The binder covers a surface of a HicB family protein from Finegoldia magna where a helix with a hydrophobic face runs beside a strand and an acidic loop, with a second short helical stretch at one edge.

Target sequence: MKNDILYPVVMSKEDGRYFAQCYDYEEIYAEGDTIEEALKNIKEVFGLIFYDFEEDEYKKASNIEDIMKELKEGEFVVYVNVWLPYEFSKVKVVNTKKTLTIPNHLNMLGQYKNINFSKILTEALEKELNVK

Starting minibinder, 70 residues: SLERLIELLGVPVEYQYRIAKRKGLITPEIERIYEEAVRIVEEGSDDEDFQIAVLKMLKKLLRELISLMR

The two are predicted to dock like this:
Amino acid sequence: MKNDILYPVVMSKEDGRYFAQCYDYEEIYAEGDTIEEALKNIKEVFGLIFYDFEEDEYKKASNIEDIMKELKEGEFVVYVNVWLPYEFSKVKVVNTKKTLTIPNHLNMLGQYKNINFSKILTEALEKELNVK
Amino acid sequence: SLERLIELLGVPVEYQYRIAKRKGLITPEIERIYEEAVRIVEEGSDDEDFQIAVLKMLKKLLRELISLMR
């Protein structure tokens, strides 16, 4: 699992406010009264969008050359480093706790392989309940 | 806090809704869903389970709005 991600964020300023949108994920959008506020906000949105992603669901970040060909007047790019454990900690209350019992040999093997029990359970429940 | 997360997620939802609306992609059903979402967020709640449900609703709506423009 990656602890850090780095994505290009296209920014602009209008009427004293800053606007920020991830180039590779258009849903990752935020605003702020300062560059610092907009960046803090978009990092939290990264966390809100990514907390339930599998590692193979992360898009490869676009390179700067491709982005610069599409920039509009007044736009600029900031590469944003997001420390995922920190941002995910802010969304921990979205999940609920369940106390369960499983066979000991599965528990020991799972611990040995360092599997994510909660993720596996959630995926199984989503499949069984026909939701997702 | 969950209130802050709801506020943060509301921003991209509104942004994408306005874009989709300008492109003529908003159906009456989606419009009703969006307007109800705005009302729910504005009213607010101290109930944690309700706040979590609001976050999930906003994330689902956001993904649906993005899908409309693809």
């Amino acid at each position: 699992m990656k602890n850090d991600i780095l994505y290009p964020v296209v920014m602009s300023k209008e009427d004293g406010r800053y606007f920020a949108q991830c180039y590779d994920y258009e849903e990752i959008y935020a605003e702020g009264d300062t560059i610092e506020e907009a960046l803090k906000n978009i990092k939290e949105v990264f966390g809100l969008i990514f907390y339930d992603f599998e590692e193979d669901e992360y898009k490869k970040a676009s390179n700067i050359e491709d982005i610069m060909k599409e920039l509009k007047e007044g736009e600029f790019v900031v590469y944003v480093n997001v420390w995922l454990p920190y941002e995910f900690s802010k969304v921990k209350v979205v999940n609920t706790k369940k106390t369960l019992t499983i066979p000991n040999h599965l528990n020991m093997l799972g611990q040995y392989k360092n599997i994510n029990f909660s993720k596996i359970l959630t995926e199984a429940l989503e499949k069984e309940l026909n939701v997702k | 806090s969950l209130e802050r997360l709801i506020e943060l997620l509301g921003v991209p939802v509104e942004y994408q809704y306005r874009i989709a609306k300008r492109k003529g992609l908003i159906t009456p059903e989606i419009e009703r869903i969006y307007e109800e979402a705005v009302r729910i967020v504005e009213e607010g709640s101290d109930d944690e389970d309700f706040q979590i449900a609001v976050l999930k609703m906003l994330k689902k709506l956001l993904r649906e709005l993005i899908s409309l423009m693809r």

All structures here are modelled, and every effect on binding is computed from them rather than measured.

On binder helix 1, R4, L5 and L8 lie along target N41, E44 and L48, while V11, P12 and Y15 gather around target Y29. On binder helix 3, K59 forms a salt bridge with target D52, and L62 and I66 cover the loop carrying target E26 and E27. Each round edits the best binder so far, called the parent.

Round 1 makes I19->K and M69->R, at positions with no consistent target contact. The variant ranks higher and becomes the parent. R69 forms a salt bridge with target E26, and K19 grazes the same residue. Positive charge beside the acidic loop is the likely benefit, though the two edits' shares can't be separated.

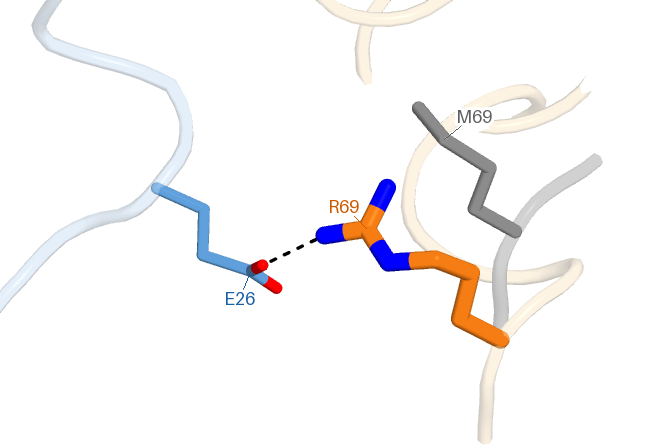
M69->R beside target E26, with the old side chain in gray, the new one in orange and the target in blue. Dashes in these pictures mark polar contacts in a single prediction; only those that persist from model to model count as bonds in the text.

Round 2 tries I52->L and L62->I. I52 brushes target V93 and V94, and L62 rests against target E27. Predicted binding is essentially unchanged, so the parent stays. L52 now brushes target V91, I62 still covers E27, and binder K19 gains a salt bridge to target E26. These isomers probably offer much the same nonpolar surface.

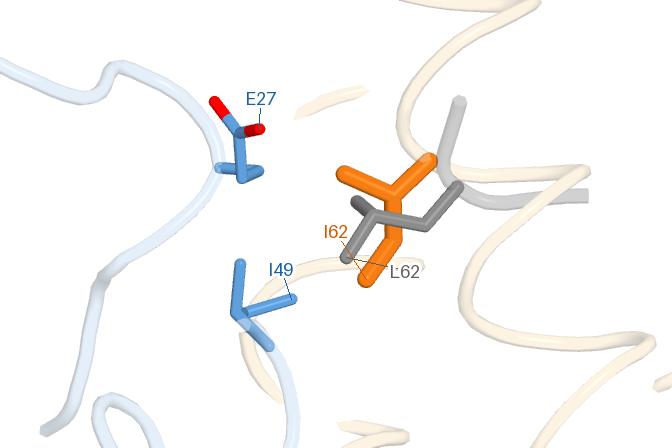
L62->I with target E27 and I49.

Round 3 combines L5->I and L9->Y. L5 sits against target L48 and V91, while L9 just reaches target L48 and I49. The variant comes out far behind in the prediction. It has no reliable placement on the target, so its contacts can't be read. Altered branching or a bulky ring might spoil the fit around L48.

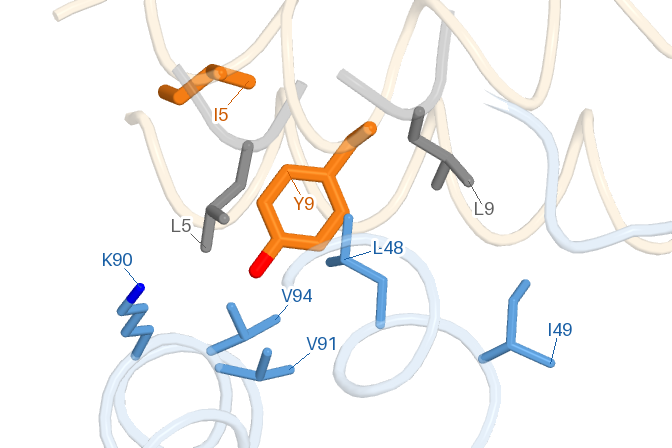
L5->I and L9->Y overlaid on the parent's pose, near target L48, I49 and V91.

In round 4, K19->Y replaces the lysine grazing target E26, and L62->R the leucine on target E27. The predicted effect is strongly negative, and the binding pose is uncertain. Arginine looks attractive beside an acidic loop, but position 62 also lies near target I28 and I49, where a charge may be hard to bury. The K19 edit could contribute too.

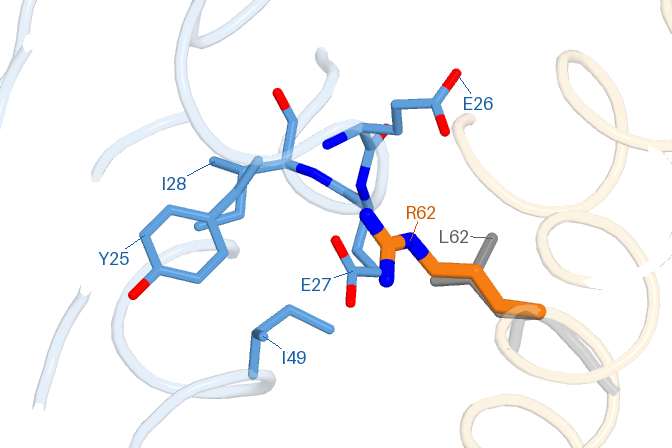
L62->R overlaid on the parent's pose, among target Y25, E26, E27, I28 and I49.

Round 5 makes L5->Q and L8->S. L5 contacts target L48 and V91, and L8 contacts target N41 and E44. The variant ranks about level with the parent, which is retained. Q5 still leans on L48 and hydrogen-bonds to the backbone of target K90, while S8 hydrogen-bonds to E44. The binder shifts, and its R70 pairs with target E26. New polar contacts may offset the lost hydrophobic surface.

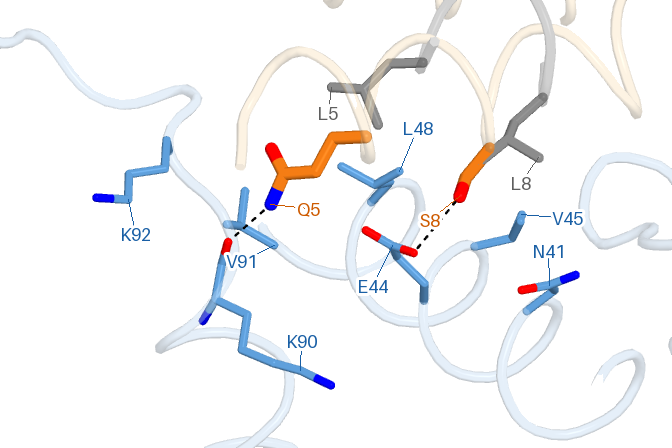
L5->Q and L8->S with target N41, E44, L48, K90 and V91.

Round 6 pairs P12->S with K59->V. P12 lies against target Y29. K59 hydrogen-bonds to the backbone of target L48 and I49 and pairs with target D52. Predicted binding is reduced. S12 finds a hydrogen bond to the Y29 backbone, but V59 keeps only nonpolar contact with I49. Losing the lysine's polar network is a plausible cause, although the proline may matter as well.

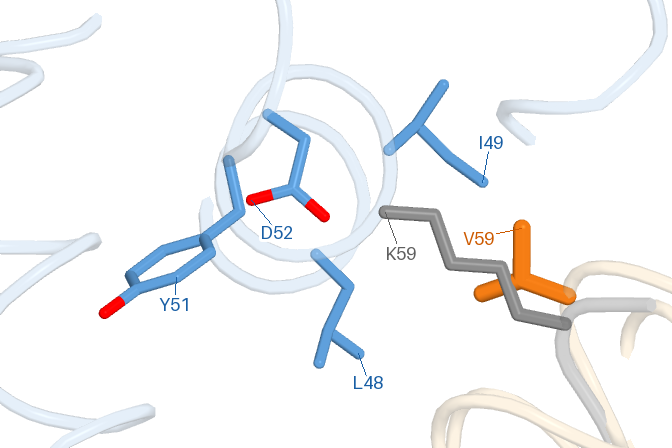
K59->V with target L48, I49, Y51 and D52.

Round 7 introduces L62->K and I66->K. Both old side chains rest on target E27, and I66 also on target E26. The variant ranks far lower, and the model cannot place it with confidence. Opposite charges evidently aren't enough here; this part of helix 3 probably needs nonpolar surface to seat itself.

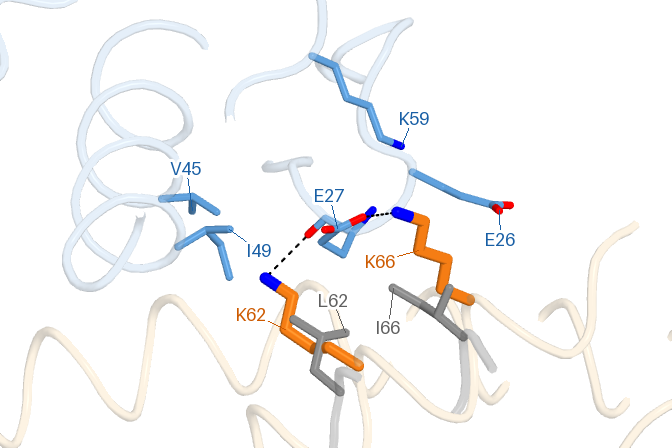
L62->K and I66->K with target E26, E27, V45 and I49.

Round 8 combines L9->Y with E48->Q. Binder L9 lightly touches target L48 and I49, and binder E48 skims target V93. Predicted binding is sharply reduced. Y9 presses against L48 and I49, while Q48 has no lasting contact. These contacts don't explain the drop, but L9->Y is shared with round 3, which casts suspicion on the tyrosine's bulk or its hydroxyl.

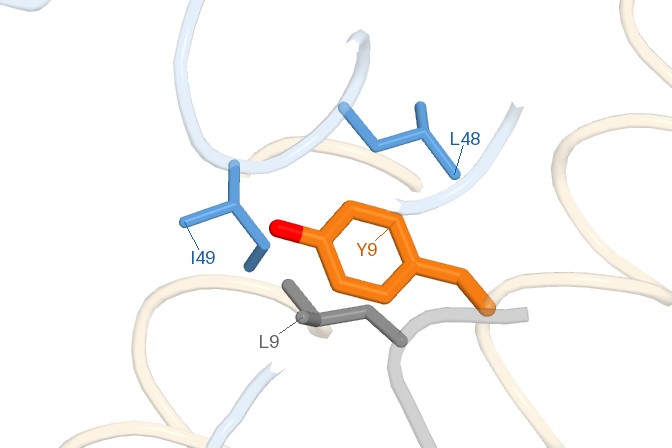
L9->Y with target L48 and I49.

Round 9 makes L62->F, at the contact with target E27, and R69->V, at the salt bridge to target E26. This pair comes out far behind in the prediction, with no dependable pose. The ring may be too large for the site, and valine cannot pair with a glutamate, so either edit could be responsible.

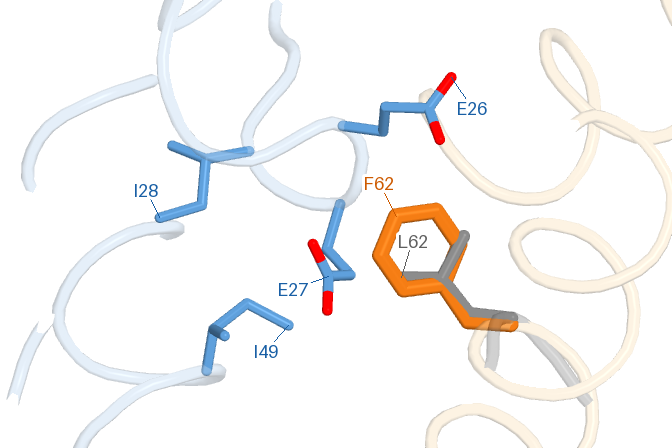
L62->F overlaid on the parent's pose, with target E26, E27, I28 and I49.

Round 10 tries L2->V and L5->I. In this parent L2 has no stable contact, and L5 lies on target L48 and V91. The variant ranks lower. V2 stays unengaged and I5 only grazes L48. Binder L8 and L9 pick up contact with that residue, but binder Q16 loses its hydrogen bond to target E26. Since glutamine is tolerated at position 5 in round 5, the trouble may be isoleucine's branching close to the backbone.

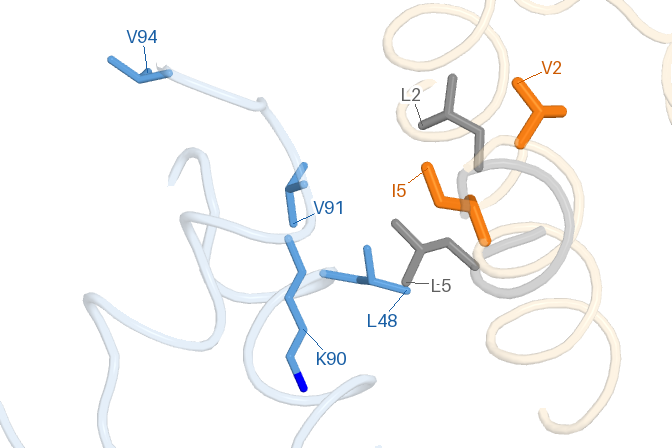
L5->I and L2->V with target L48, K90, V91 and V94.

In round 11 the edits are P12->I and Q16->N. P12 touches target Y29, and Q16 hydrogen-bonds to the backbone of target E26. The predicted effect is negative. I12 reaches both Y29 and target V45, while the shorter N16 loses the hydrogen bond. That loss or a change in local backbone shape without proline could outweigh the added packing.

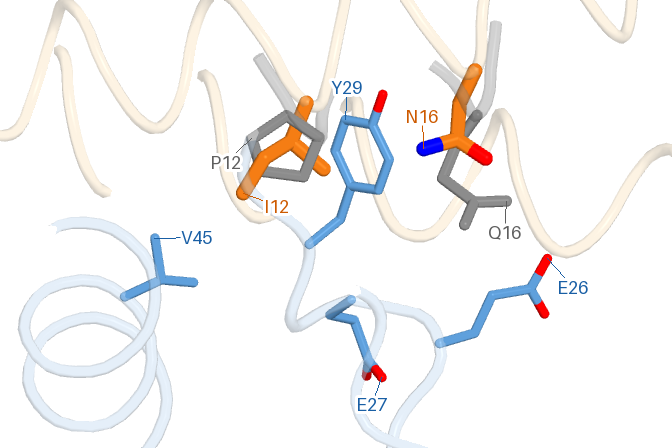
P12->I and Q16->N with target E26, E27, Y29 and V45.

Round 12 makes Y15->H and L55->I. Y15 lies against target Y29, and L55 skims target L48 and V94. The variant comes out ahead in the prediction, and both edits are carried forward. H15 keeps the Y29 contact and I55 settles onto L48. Binder K59 also gains packing on L48, L5 reaches target K90, and R70 pairs with target E26. A snugger helix 3 may explain the gain, but neither edit is tested alone.

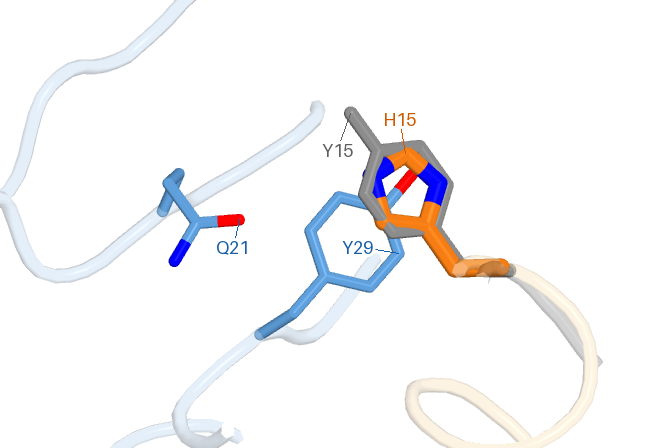
Y15->H with target Q21 and Y29.

Round 13 combines E3->P, at a position without regular target contact, and Q16->N, at the hydrogen bond to the target E26 backbone. The predicted effect is about neutral, and the parent stays. P3 remains off the interface, N16 only brushes E26, and binder R70 loses its salt bridge. The Q16 hydrogen bond therefore looks dispensable, which points toward P12->I as the cost in round 11.

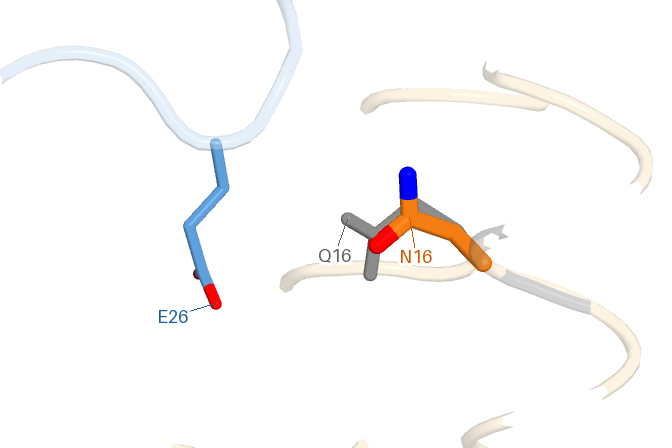
Q16->N beside target E26.

Round 14 pairs R4->H with the same Q16->N at target E26. R4 hydrogen-bonds to target N41 and pairs with target E44, but sits near the positive target K40. Predicted binding is about the same, and neither edit is kept. H4 hydrogen-bonds to E44 and touches target K132, while N16 again grazes E26. Less repulsion from K40 may compensate for the lost salt bridge.

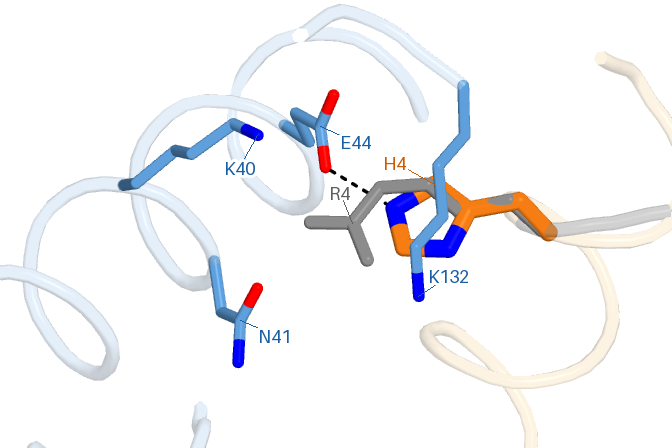
R4->H with target K40, N41, E44 and K132.

Round 15 tries K19->E and I66->L. K19 just reaches target E26, and I66 covers target E26 and E27. The variant ranks lower. L66 keeps both contacts, whereas E19 no longer holds any. An acid near the acidic loop is the likelier problem, though leucine's different shape can't be excluded.

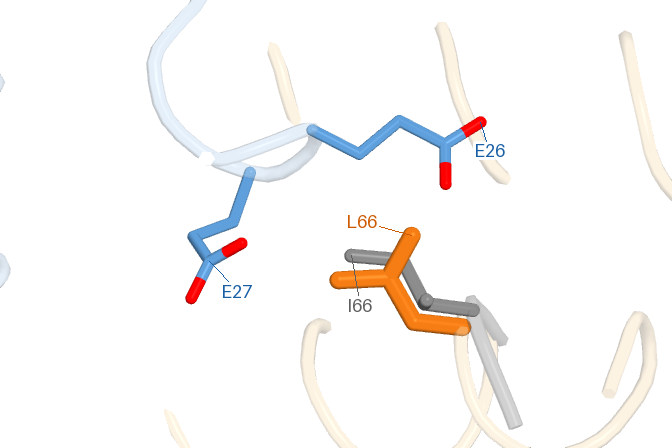
I66->L with target E26 and E27.

Round 16 makes L2->E and Q16->R. L2 brushes target K90 and V91, and Q16 bonds to the target E26 backbone. Predicted binding is reduced. E2 lies against target K92, and R16 keeps the backbone bond while adding one to target Q21. However, the contacts that binder L5, K59 and R70 gain in round 12 disappear, suggesting that local gains come at the expense of the overall fit.

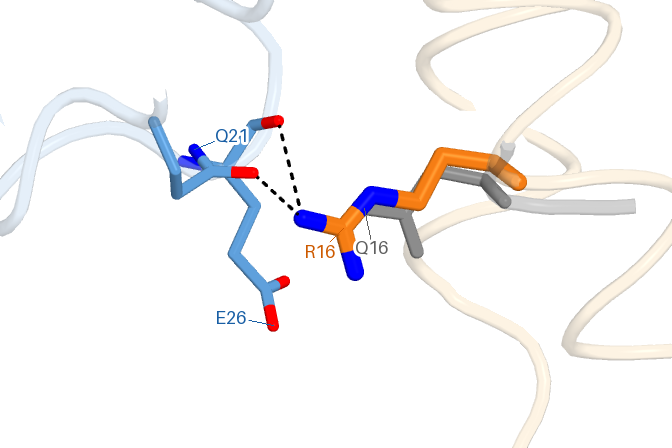
Q16->R with target Q21 and E26.

In round 17, L2->A shortens the residue skimming target K90 and V91, and R69->V replaces the partner of target E26. The design comes out behind in the prediction. A2 grazes target V93, and V69 makes no steady contact. Binder I55 also leaves target L48, and Q16 loses its backbone bond. The missing salt bridge probably contributes.

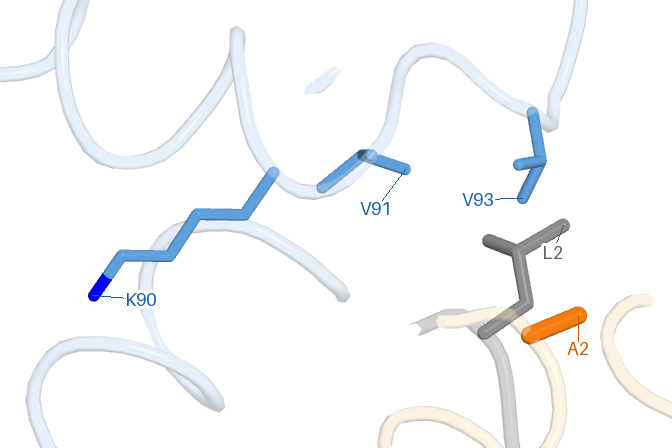
L2->A with target K90, V91 and V93.

Round 18 combines K59->R and R69->M. K59 bonds to the backbone of target L48 and I49, lies against target Y51 and pairs with target D52, while R69 pairs with target E26. The predicted effect is negative. R59 preserves those polar links and adds a hydrogen bond to Y51, but loses lysine's packing on L48 and I49. M69 is unengaged. As in round 17, losing the E26 salt bridge is a likely cost, though R59 may share the blame.

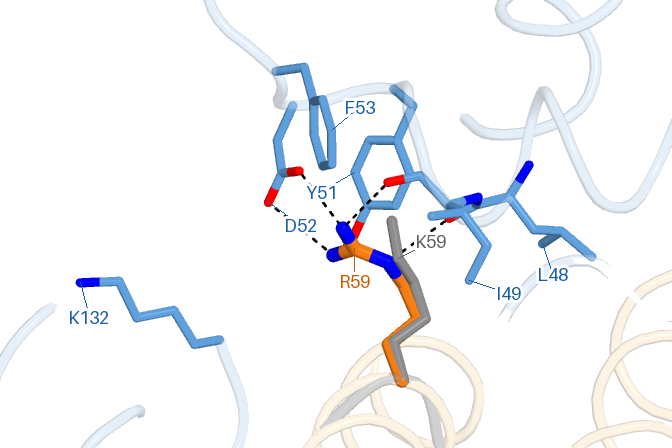
K59->R with the parent overlaid on the new pose, near target L48, I49, Y51 and D52.

The best design overall is the one from round 12, carrying Y15->H, I19->K, L55->I and M69->R. It ranks higher than the start, and its interface is predicted with confidence.

Final sequence: SLERLIELLGVPVEHQYRKAKRKGLITPEIERIYEEAVRIVEEGSDDEDFQIAVIKMLKKLLRELISLRR

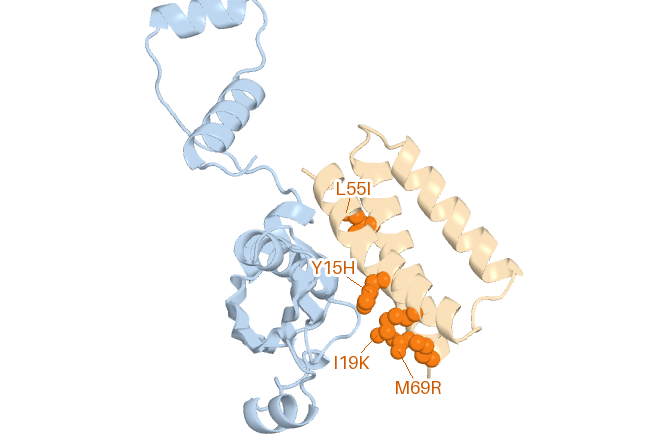
The final complex, with the target in pale blue, the binder in pale orange and side chains that differ from the start as orange spheres.

Because the edits all come in pairs, preferences at single positions are inferences. On binder helix 3, the predictions favor medium-sized aliphatic side chains at 55, 62 and 66, covering target L48 and the E26/E27 loop. They favor lysine at 59, whose chain packs against the end of the target helix while its amine reaches the backbone and target D52. Positive charge suits the rim near target E26, as with binder R69 and K19.

On binder helix 1, the predictions favor leucine at 5 and 9 near target L48, with proline at 12 and a ring such as histidine at 15 against target Y29. There is some latitude: histidine at 4, asparagine at 16, and glutamine at 5 together with serine at 8 all leave predicted binding about level.

The predictions most strongly disfavor variants with tyrosine at binder position 9, a charged or aromatic residue at 62, or lysines at both 62 and 66. They also argue against isoleucine at 5, an acid at 19, and replacing binder P12, K59 or R69. At this target's acidic loop, the favored arrangement is nonpolar packing where the binder lies closest, with positive charge around the edge.